The target was a helix-turn-helix transcriptional regulator from Eubacteriales.

Target sequence: MVCSLKQFGKRVRRRRTDLGIKQKELAAKINISNNHLSNIENGKAVPSFFTFLDICSALNVNPSYLIDGSIYSIESEIAEKLNKKSEEDKKKISKIIDAFPDK

Starting minibinder sequence: HLSPEELAAGAKEDEKAMVEELKKTLTPEQVEILAAINRNFVEGLLLWDHAIYIEEERGLGSEENRKELEETLKKIEKVSAKYTKALDELEAAS

Here is the predicted structure of the unmutated complex.
């Protein structure tokens, strides 16, 4: 199964609306423009890896939720590797992720 | 239909901004590993979006379209391998 940018954007929008979060609120939380988030949700822009992680965190979902059915085992592999890491490795990876600018 | 460049314009800006922020706290090696993960993630999504476009909008009745789909899937395999390598490098650097 394959994940198009349209399918990805629909899953972001669906989860966001299920949580009662307005599009402008999510854009502000993840520190991207309103226009960029709108384009992502409509399948007109690809998110960066960093924006993708920020979306997952803001919507409280695993990466696989947004890209399920993709062959994007790439993204699933990140999620699985993070979950399988030892406590020490999780601390190191968490520090790298925490180096992202606060949104 | 938007070009790959148009689809990726926002992600390129995000990458530039993120790299500059990461340089403030991470080593050059760590920054490059994360930048490589980002580039392969973005390219992977673009390649999959293109593959679906060929299958759903252009159709597989034409040998040209079937060849283009096959080439796209081969590129996805290469990008997947680079991405896995970058993940292994992140683990080694962590």

All structures and binding changes here came from computer predictions of each variant's interface, not from measurements.

The first variant was D14E/L45M. In the binder's first helix, Asp14 had hydrogen-bonded to target His36 and Thr51, while Leu45 in the second helix lay against target Val46 and Pro47. The modelled interaction got stronger, and this variant became the template for further swaps. Glu14 kept the old bonds and added one to target Ser48, and Met45 extended its contacts to target Leu5 and Phe8. Longer side chains of similar chemistry probably reached the surface better, though either swap could have been responsible.

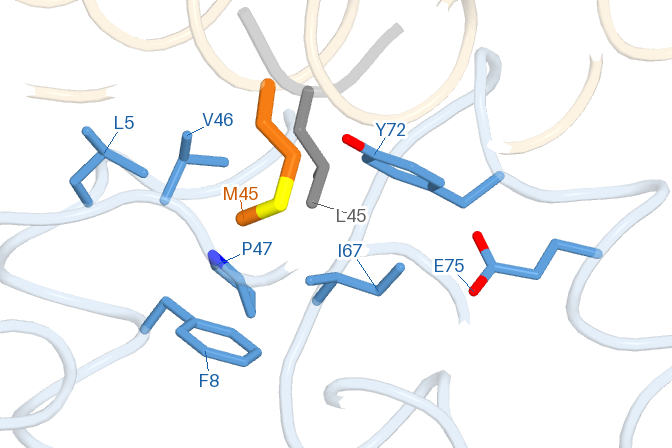
L45M is shown near target Leu5, Phe8, Val46 and Pro47, with the old side chain gray, the new one orange and target residues blue. Each close-up shows one of several predicted models, with close polar atoms joined by dashes; the text goes by what most predictions agree on, which may be fewer bonds.

Next came I52H/Y83F. Ile52, in the second helix, had touched target Met1, Cys3 and Ser4, and Tyr83, in the third, target Phe49. Predicted affinity hardly moved, so the template stayed. In a shifted pose, His52 hydrogen-bonded to the backbone of target Val2, and Phe83 met target Phe49 and Asp89. Binder Asn38 lost its packing against target Phe49 and Phe50, perhaps offsetting those gains.

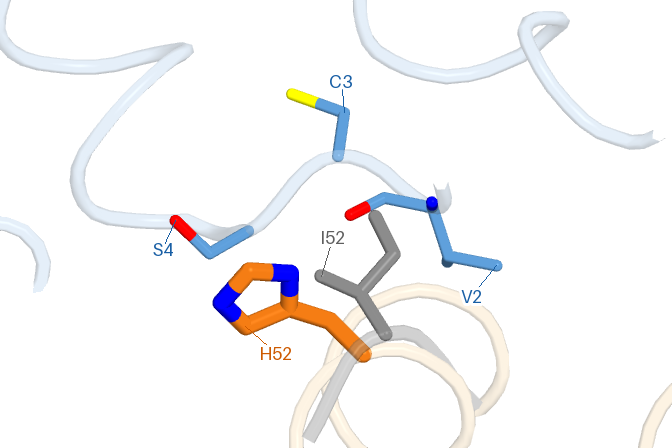
I52H is shown beside target Val2, Cys3 and Ser4, with the old binder overlaid on the new pose.

D49N/I52H paired the same histidine with a swap at second-helix Asp49, which had touched target Leu5 and bonded to its backbone. Predicted binding was about the same, and neither swap was kept. The pose shifted, but Asn49 preserved the Leu5 contacts and His52 lay against target Cys3 and Ser4. The backbone bond apparently needed no negative charge.

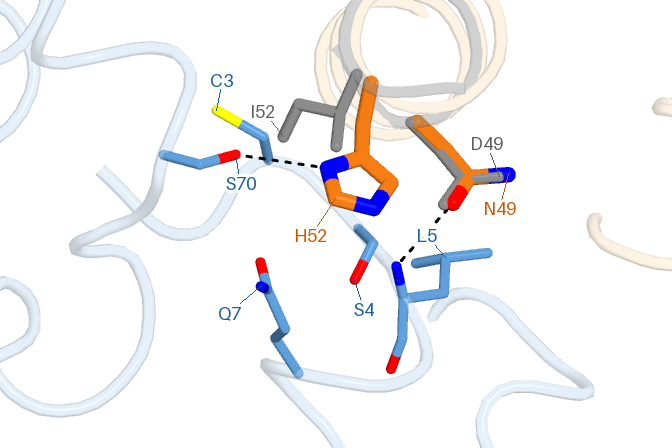
D49N and I52H appear with target Cys3, Ser4, Leu5 and Gln7.

A11M/E14R/F41D/E91I involved all three helices. Ala11 had touched target Ser48, and Glu14 had bonded to target His36, Ser48 and Thr51. Phe41 had nestled among target Pro47, Ser48, Phe49 and Phe52, while Glu91 formed a salt bridge with target Lys81. Predicted affinity was far lower, with no reliable placement of the binder. Putting a charge into an aromatic patch and reversing another at a polar site were both plausible causes.

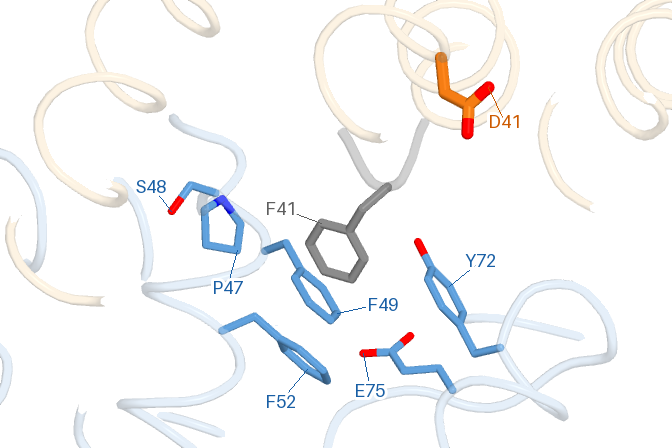
F41D is overlaid on the earlier pose among target Pro47, Ser48, Phe49 and Phe52.

V42I/E91M changed second-helix Val42, which had rested on target Val46, and Glu91, the partner of target Lys81. The modelled interaction was essentially unchanged, and the template stood. Ile42 touched target Ser48 instead, and Met91 lay against target Lys85 and Ile93. Either the salt bridge mattered little or the new packing compensated for it.

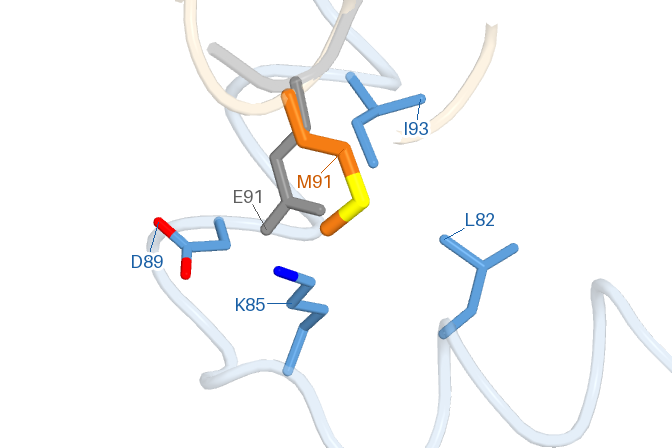
E91M is drawn near target Leu82, Lys85, Asp89 and Ile93.

In N38I/G44Q/E56N/S80L, the most engaged of the old residues was second-helix Asn38, which had bonded to the backbone of target Phe49 and touched both Phe49 and Phe50. Glu56 had grazed target Gln7, while binder Gly44 and Ser80 had no consistent partner. The swaps were predicted to weaken binding greatly, and no trustworthy complex emerged. Isoleucine cannot make asparagine's side-chain hydrogen bond, although added bulk at positions 44 and 80 might also have interfered.

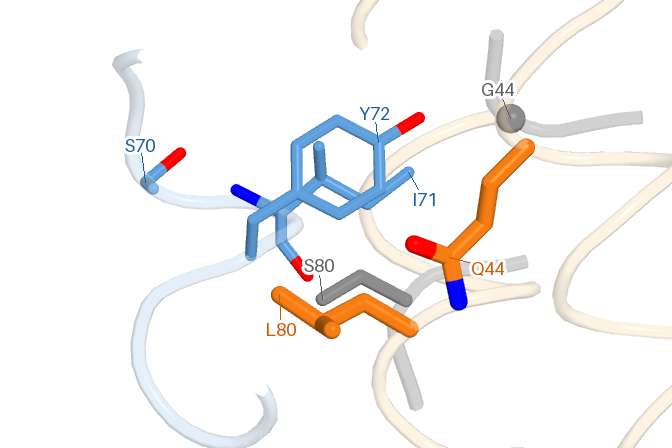
S80L and G44Q are overlaid on the earlier pose near target Ser70, Ile71 and Tyr72.

V42W/M45L/V79S/E91D altered Val42, on target Val46; Met45, on target Leu5, Phe8, Val46 and Pro47; Glu91, paired with target Lys81; and third-helix Val79, which had no lasting contact. The modelled interaction got weaker. In a shifted pose, Trp42 still met target Val46 and Asp91 paired with target Lys92, but Leu45 no longer reached target Leu5 or Phe8. Binder Leu7 also lost its backbone bond to target Val46. The bulky tryptophan may have displaced the first helix while leucine covered less of the hydrophobic patch.

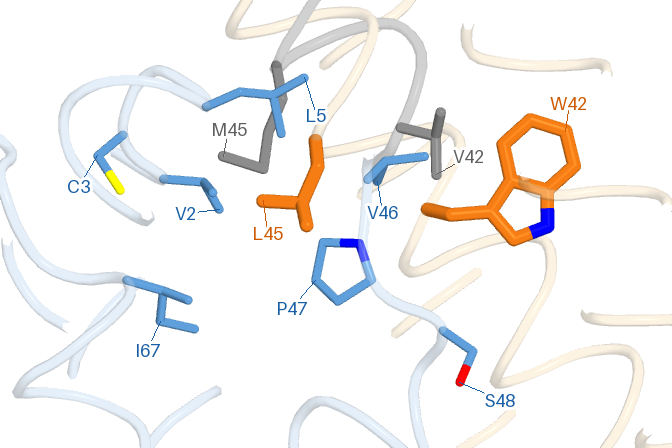
M45L and V42W are shown with target Leu5, Val46, Pro47 and Ser48.

M18Y/L22F/D49N/Y83F revisited Asp49, on target Leu5, and Tyr83, on target Phe49. In the first helix, Met18 had touched target Phe50, whereas Leu22 had no regular partner. The combination was predicted to boost binding and became the new template.

The binder shifted, with Tyr18 and Phe22 both against target Phe50 and Tyr18 hydrogen-bonded to target Asp54. Asn49 kept its backbone bond, and Phe83 touched target Met1, Phe49, Asp89 and Ile93. Elsewhere, binder Trp48 reached target Leu82, and binder Glu55 bonded to the backbone of target Ser73. Because D49N and Y83F had each appeared in a neutral variant, the new rings around Phe50 were an attractive explanation, but they were not tested separately.

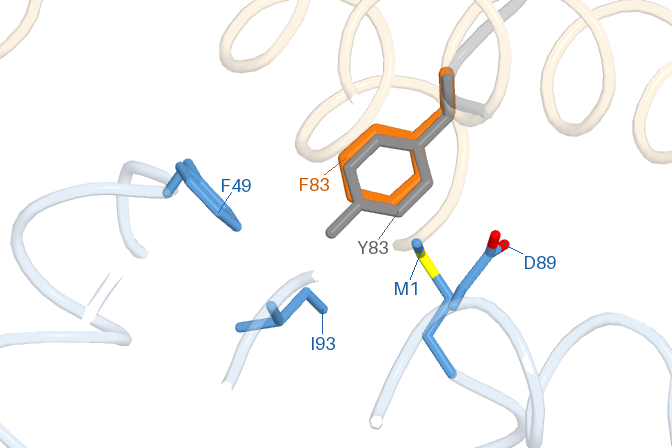
Y83F appears among target Met1, Phe49, Asp89 and Ile93.

L7F/E14G/M45L/E91Q followed. First-helix Leu7 had touched target Leu5 and Lys44 and shared a backbone hydrogen bond with target Val46. Glu14 had held target His36, Ser48 and Thr51, Met45 had covered the patch around target Phe8, and Glu91 by now lacked a stable partner. Predicted affinity fell sharply, leaving the pose unresolved. Glycine removes side-chain bonds and tends to destabilize helices, which may have compounded poorer packing at positions 7 and 45.

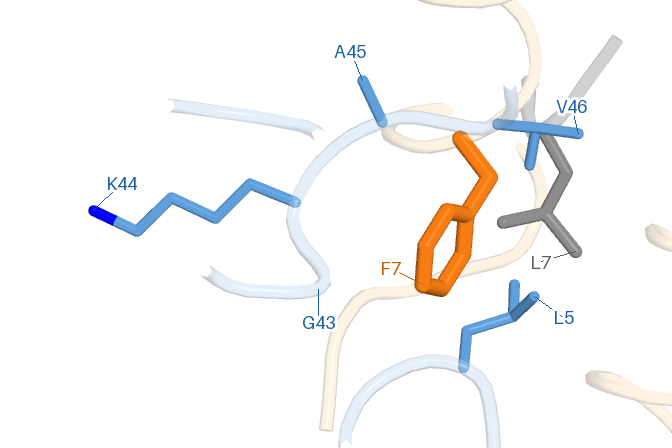
L7F is shown beside target Leu5, Lys44, Ala45 and Val46.

L2P/W48R replaced Leu2, which had touched target Lys44 from the binder's opening loop, and second-helix Trp48, which had bonded to the backbone of target Met1 and lain against Met1, Val2, Ile71 and Leu82. The pair was predicted to diminish binding. Pro2 made no lasting contact, while Arg48 formed a salt bridge with target Glu75. The pose moved, and binder Glu55 lost its bonds to target Ser73. A charge pair was probably poor compensation for tryptophan's broad hydrophobic contact.

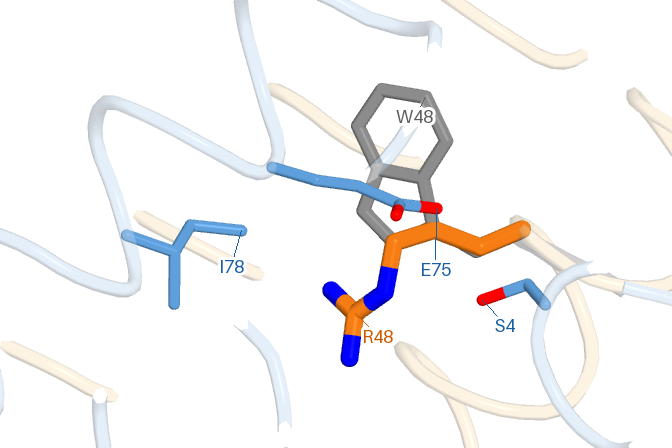
W48R is drawn with target Ser4, Glu75 and Ile78.

L73E/E77K lay in the third helix, where Leu73 had rested on target Leu82 and Glu77 had brushed target Ile78, Lys81 and Leu82. Predicted binding held roughly level, and the template was retained. Neither new residue engaged the target consistently, and in the altered pose binder Phe41 and Trp48 let go of target Met1. These contacts therefore seemed dispensable.

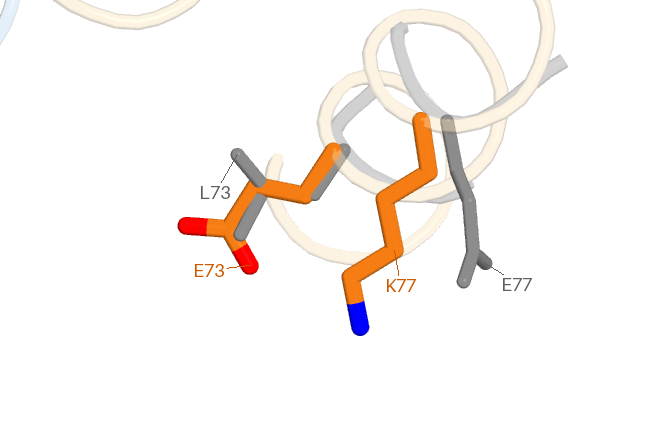
L73E and E77K are shown with no target residue close enough to draw.

Y18V/F41S/E55V/L60Q changed Tyr18, on target Phe50 and Asp54, and Phe41, on target Met1, Ser48, Phe49 and Phe52. Second-helix Glu55 had bonded to target Ser73, and loop residue Leu60 had skimmed target Ser73 and Ile74. The modelled interaction became far weaker, with no dependable arrangement of the chains. Replacing both rings with small side chains likely stripped much of the packing from the target's phenylalanines.

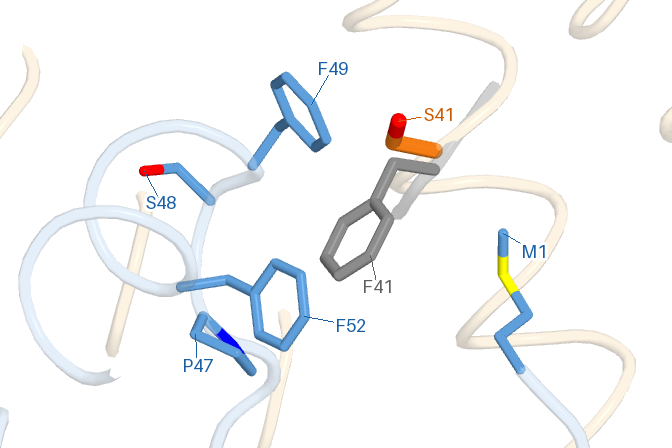
F41S is overlaid on the earlier pose near target Met1, Ser48, Phe49 and Phe52.

N38S/E56L/E77R/L87S returned to Asn38, the partner of target Phe49 and Phe50. Third-helix Leu87 had touched target Lys92 and Ile96, while binder Glu56 and Glu77 had made only glancing contacts. Predicted affinity was much lower, and new contacts could not be assigned. Serine may have been too short for the backbone bond at position 38, or too small and polar to replace leucine at 87.

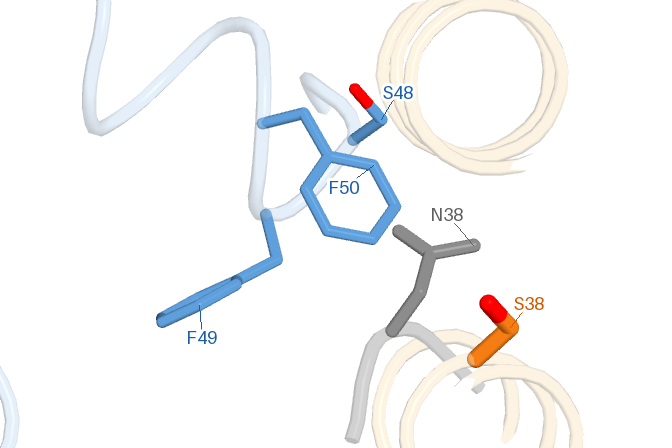
N38S is overlaid on the earlier pose beside target Ser48, Phe49 and Phe50.

In I37V/V42E/I52L/I76F, second-helix Ile37, Val42 and Ile52 had touched target Phe49, Val46 and the Cys3–Ser4 pair, respectively, and third-helix Ile76 had met target Leu82. These swaps were predicted to diminish binding severely, and the binder found no convincing position. A charge against hydrophobic Val46 was one suspect, though the other changes in shape could have contributed.

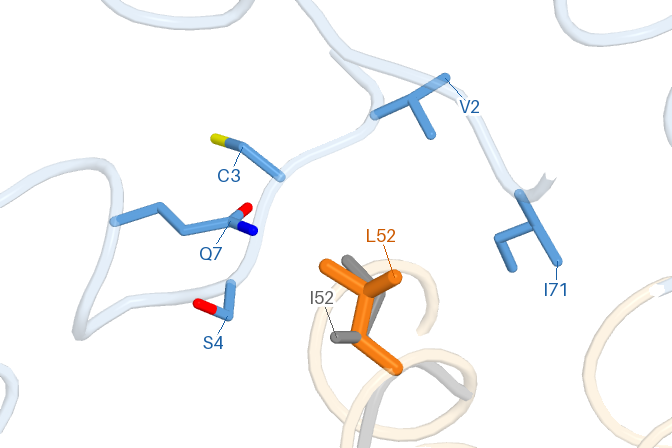
I52L is overlaid on the earlier pose near target Val2, Cys3 and Ser4.

L34I/F41Y/L90M/E91D changed second-helix Leu34, on target Phe50; Phe41, beside target Phe49 and Phe52; third-helix Leu90, on target Ile96; and the unengaged Glu91. Predicted binding dropped steeply, without a credible pose. The contacts offered no clear explanation for so large an effect from conservative swaps, although burying tyrosine's hydroxyl might have been costly.

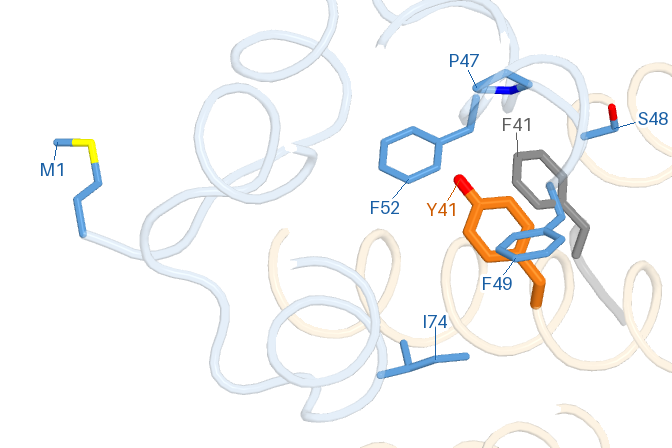
F41Y appears among target Met1, Pro47, Ser48, Phe49 and Phe52.

E55M/S80W replaced Glu55, which had bonded to the side chain and backbone of target Ser73, and third-helix Ser80, which in this template touched target Lys85. Predicted affinity was lower. Neither new residue found a steady partner, and as the pose shifted, binder Tyr18 lost its bond to target Asp54 and binder Trp48 left target Leu82. Lost hydrogen bonding, added bulk or both may have unseated the binder.

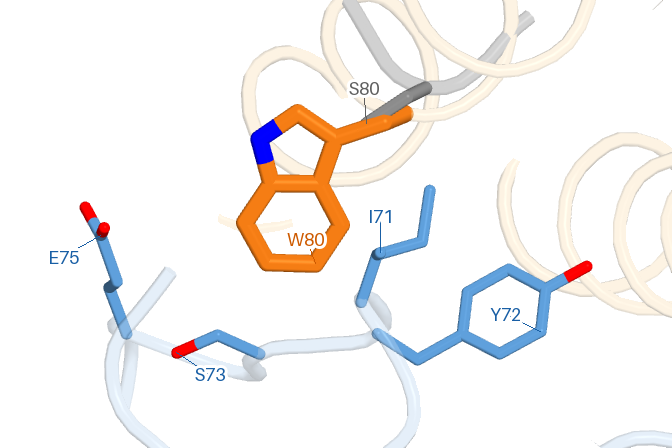
S80W is drawn near target Ile71, Tyr72, Ser73 and Glu75.

L2P/I52H combined swaps at Leu2, on target Lys44, and Ile52, on target Cys3 and Ser4. The modelled interaction stayed about as strong, and the template was unchanged. Pro2 again lacked a partner, while His52 bonded to the backbone of target Val2 and touched Val2 and Ser4. Tolerance of proline here suggested that W48R had driven the loss in L2P/W48R.

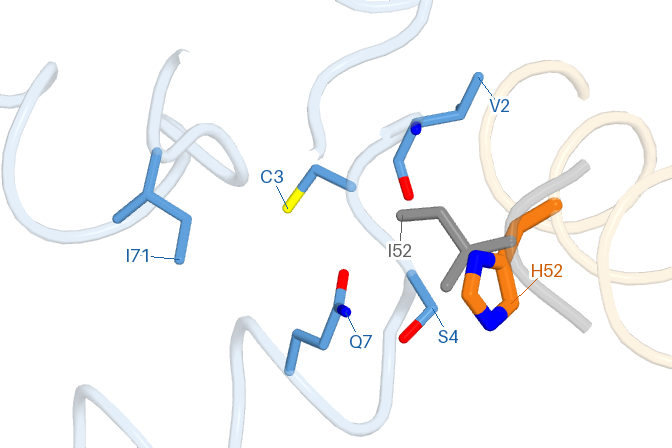
I52H is shown with target Val2, Cys3, Ser4, Gln7 and Ile71.

A11E/F41R/I52A/L90E changed Ala11, on target Ser48; Phe41, against target Phe49 and Phe52; Ile52, on target Cys3 and Ser4; and Leu90, on target Ile96. The variant was predicted to weaken binding drastically and could not be placed reliably. Charged groups are costly to remove from water, which probably made them poor substitutes at these packed positions.

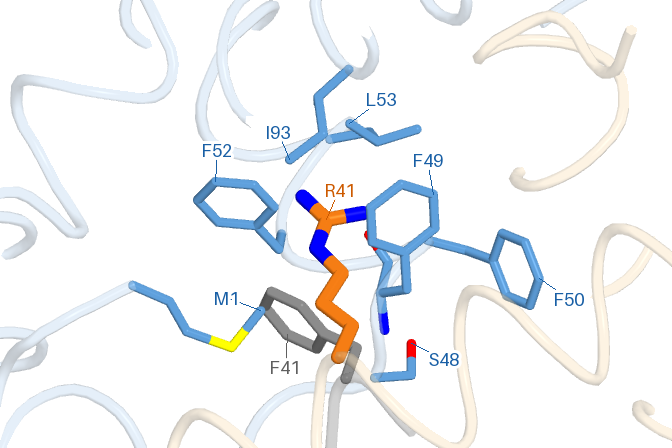
F41R is overlaid on the earlier pose among target Phe49, Phe50, Phe52 and Leu53.

Y18Q/W48R exchanged Tyr18, the partner of target Phe50 and Asp54, and Trp48, the partner of target Met1, Val2, Ile71 and Leu82. Predicted affinity was far lower, and the pose was uncertain. The loss exceeded that of L2P/W48R, suggesting that glutamine, although able to hydrogen-bond, could not stand in for the tyrosine ring.

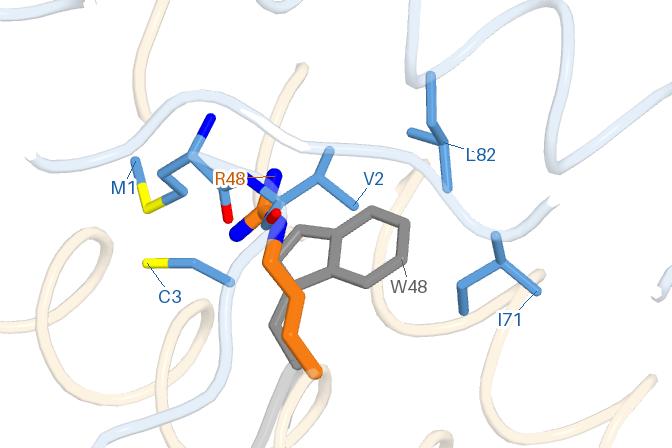
W48R is overlaid on the earlier pose beside target Met1, Val2, Ile71 and Leu82.

The best design overall carried D14E/M18Y/L22F/L45M/D49N/Y83F. Its interface was confidently modelled, and its predicted binding was far stronger than that of the starting design.

Final sequence: HLSPEELAAGAKEEEKAYVEEFKKTLTPEQVEILAAINRNFVEGMLLWNHAIYIEEERGLGSEENRKELEETLKKIEKVSAKFTKALDELEAAS

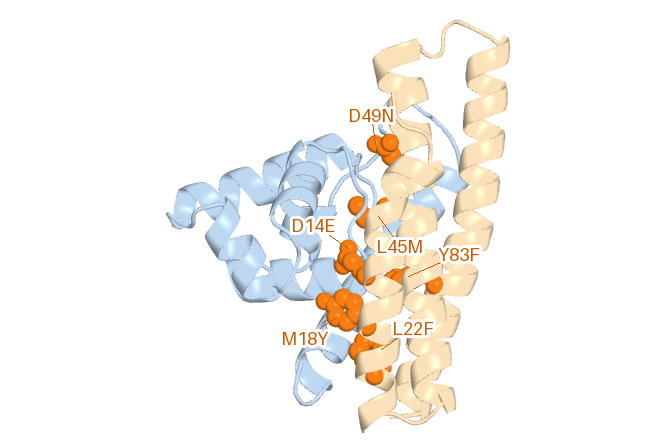
The whole final complex is shown with the target pale blue, the binder pale orange and side chains that differ from the start as orange spheres.

Taken together, the predictions favored hydrophobic cover for target Phe49, Phe50 and Phe52, supplied by binder Tyr18, Phe22, Phe41 and Phe83 alongside Leu34 and Ile37. They also favored a long, flexible Met45 reaching target Leu5 and Phe8, and a broad Trp48 against target Val2, Ile71 and Leu82. Polar side chains suited sites with specific partners: binder Glu14 with target His36, Ser48 and Thr51, binder Asn38 with the backbone of target Phe49, and binder Glu55 with target Ser73. Either Asp or Asn at binder position 49 served the backbone of target Leu5, and positions 2, 52, 73, 77 and 91 tolerated some change.

The predictions disfavored variants that replaced binder Phe41, Asn38 or Trp48, shrank Tyr18, put charges on hydrophobic patches, or introduced tryptophan at position 42 or 80. Since all swaps came in groups, these patterns were better supported than the role of any single residue.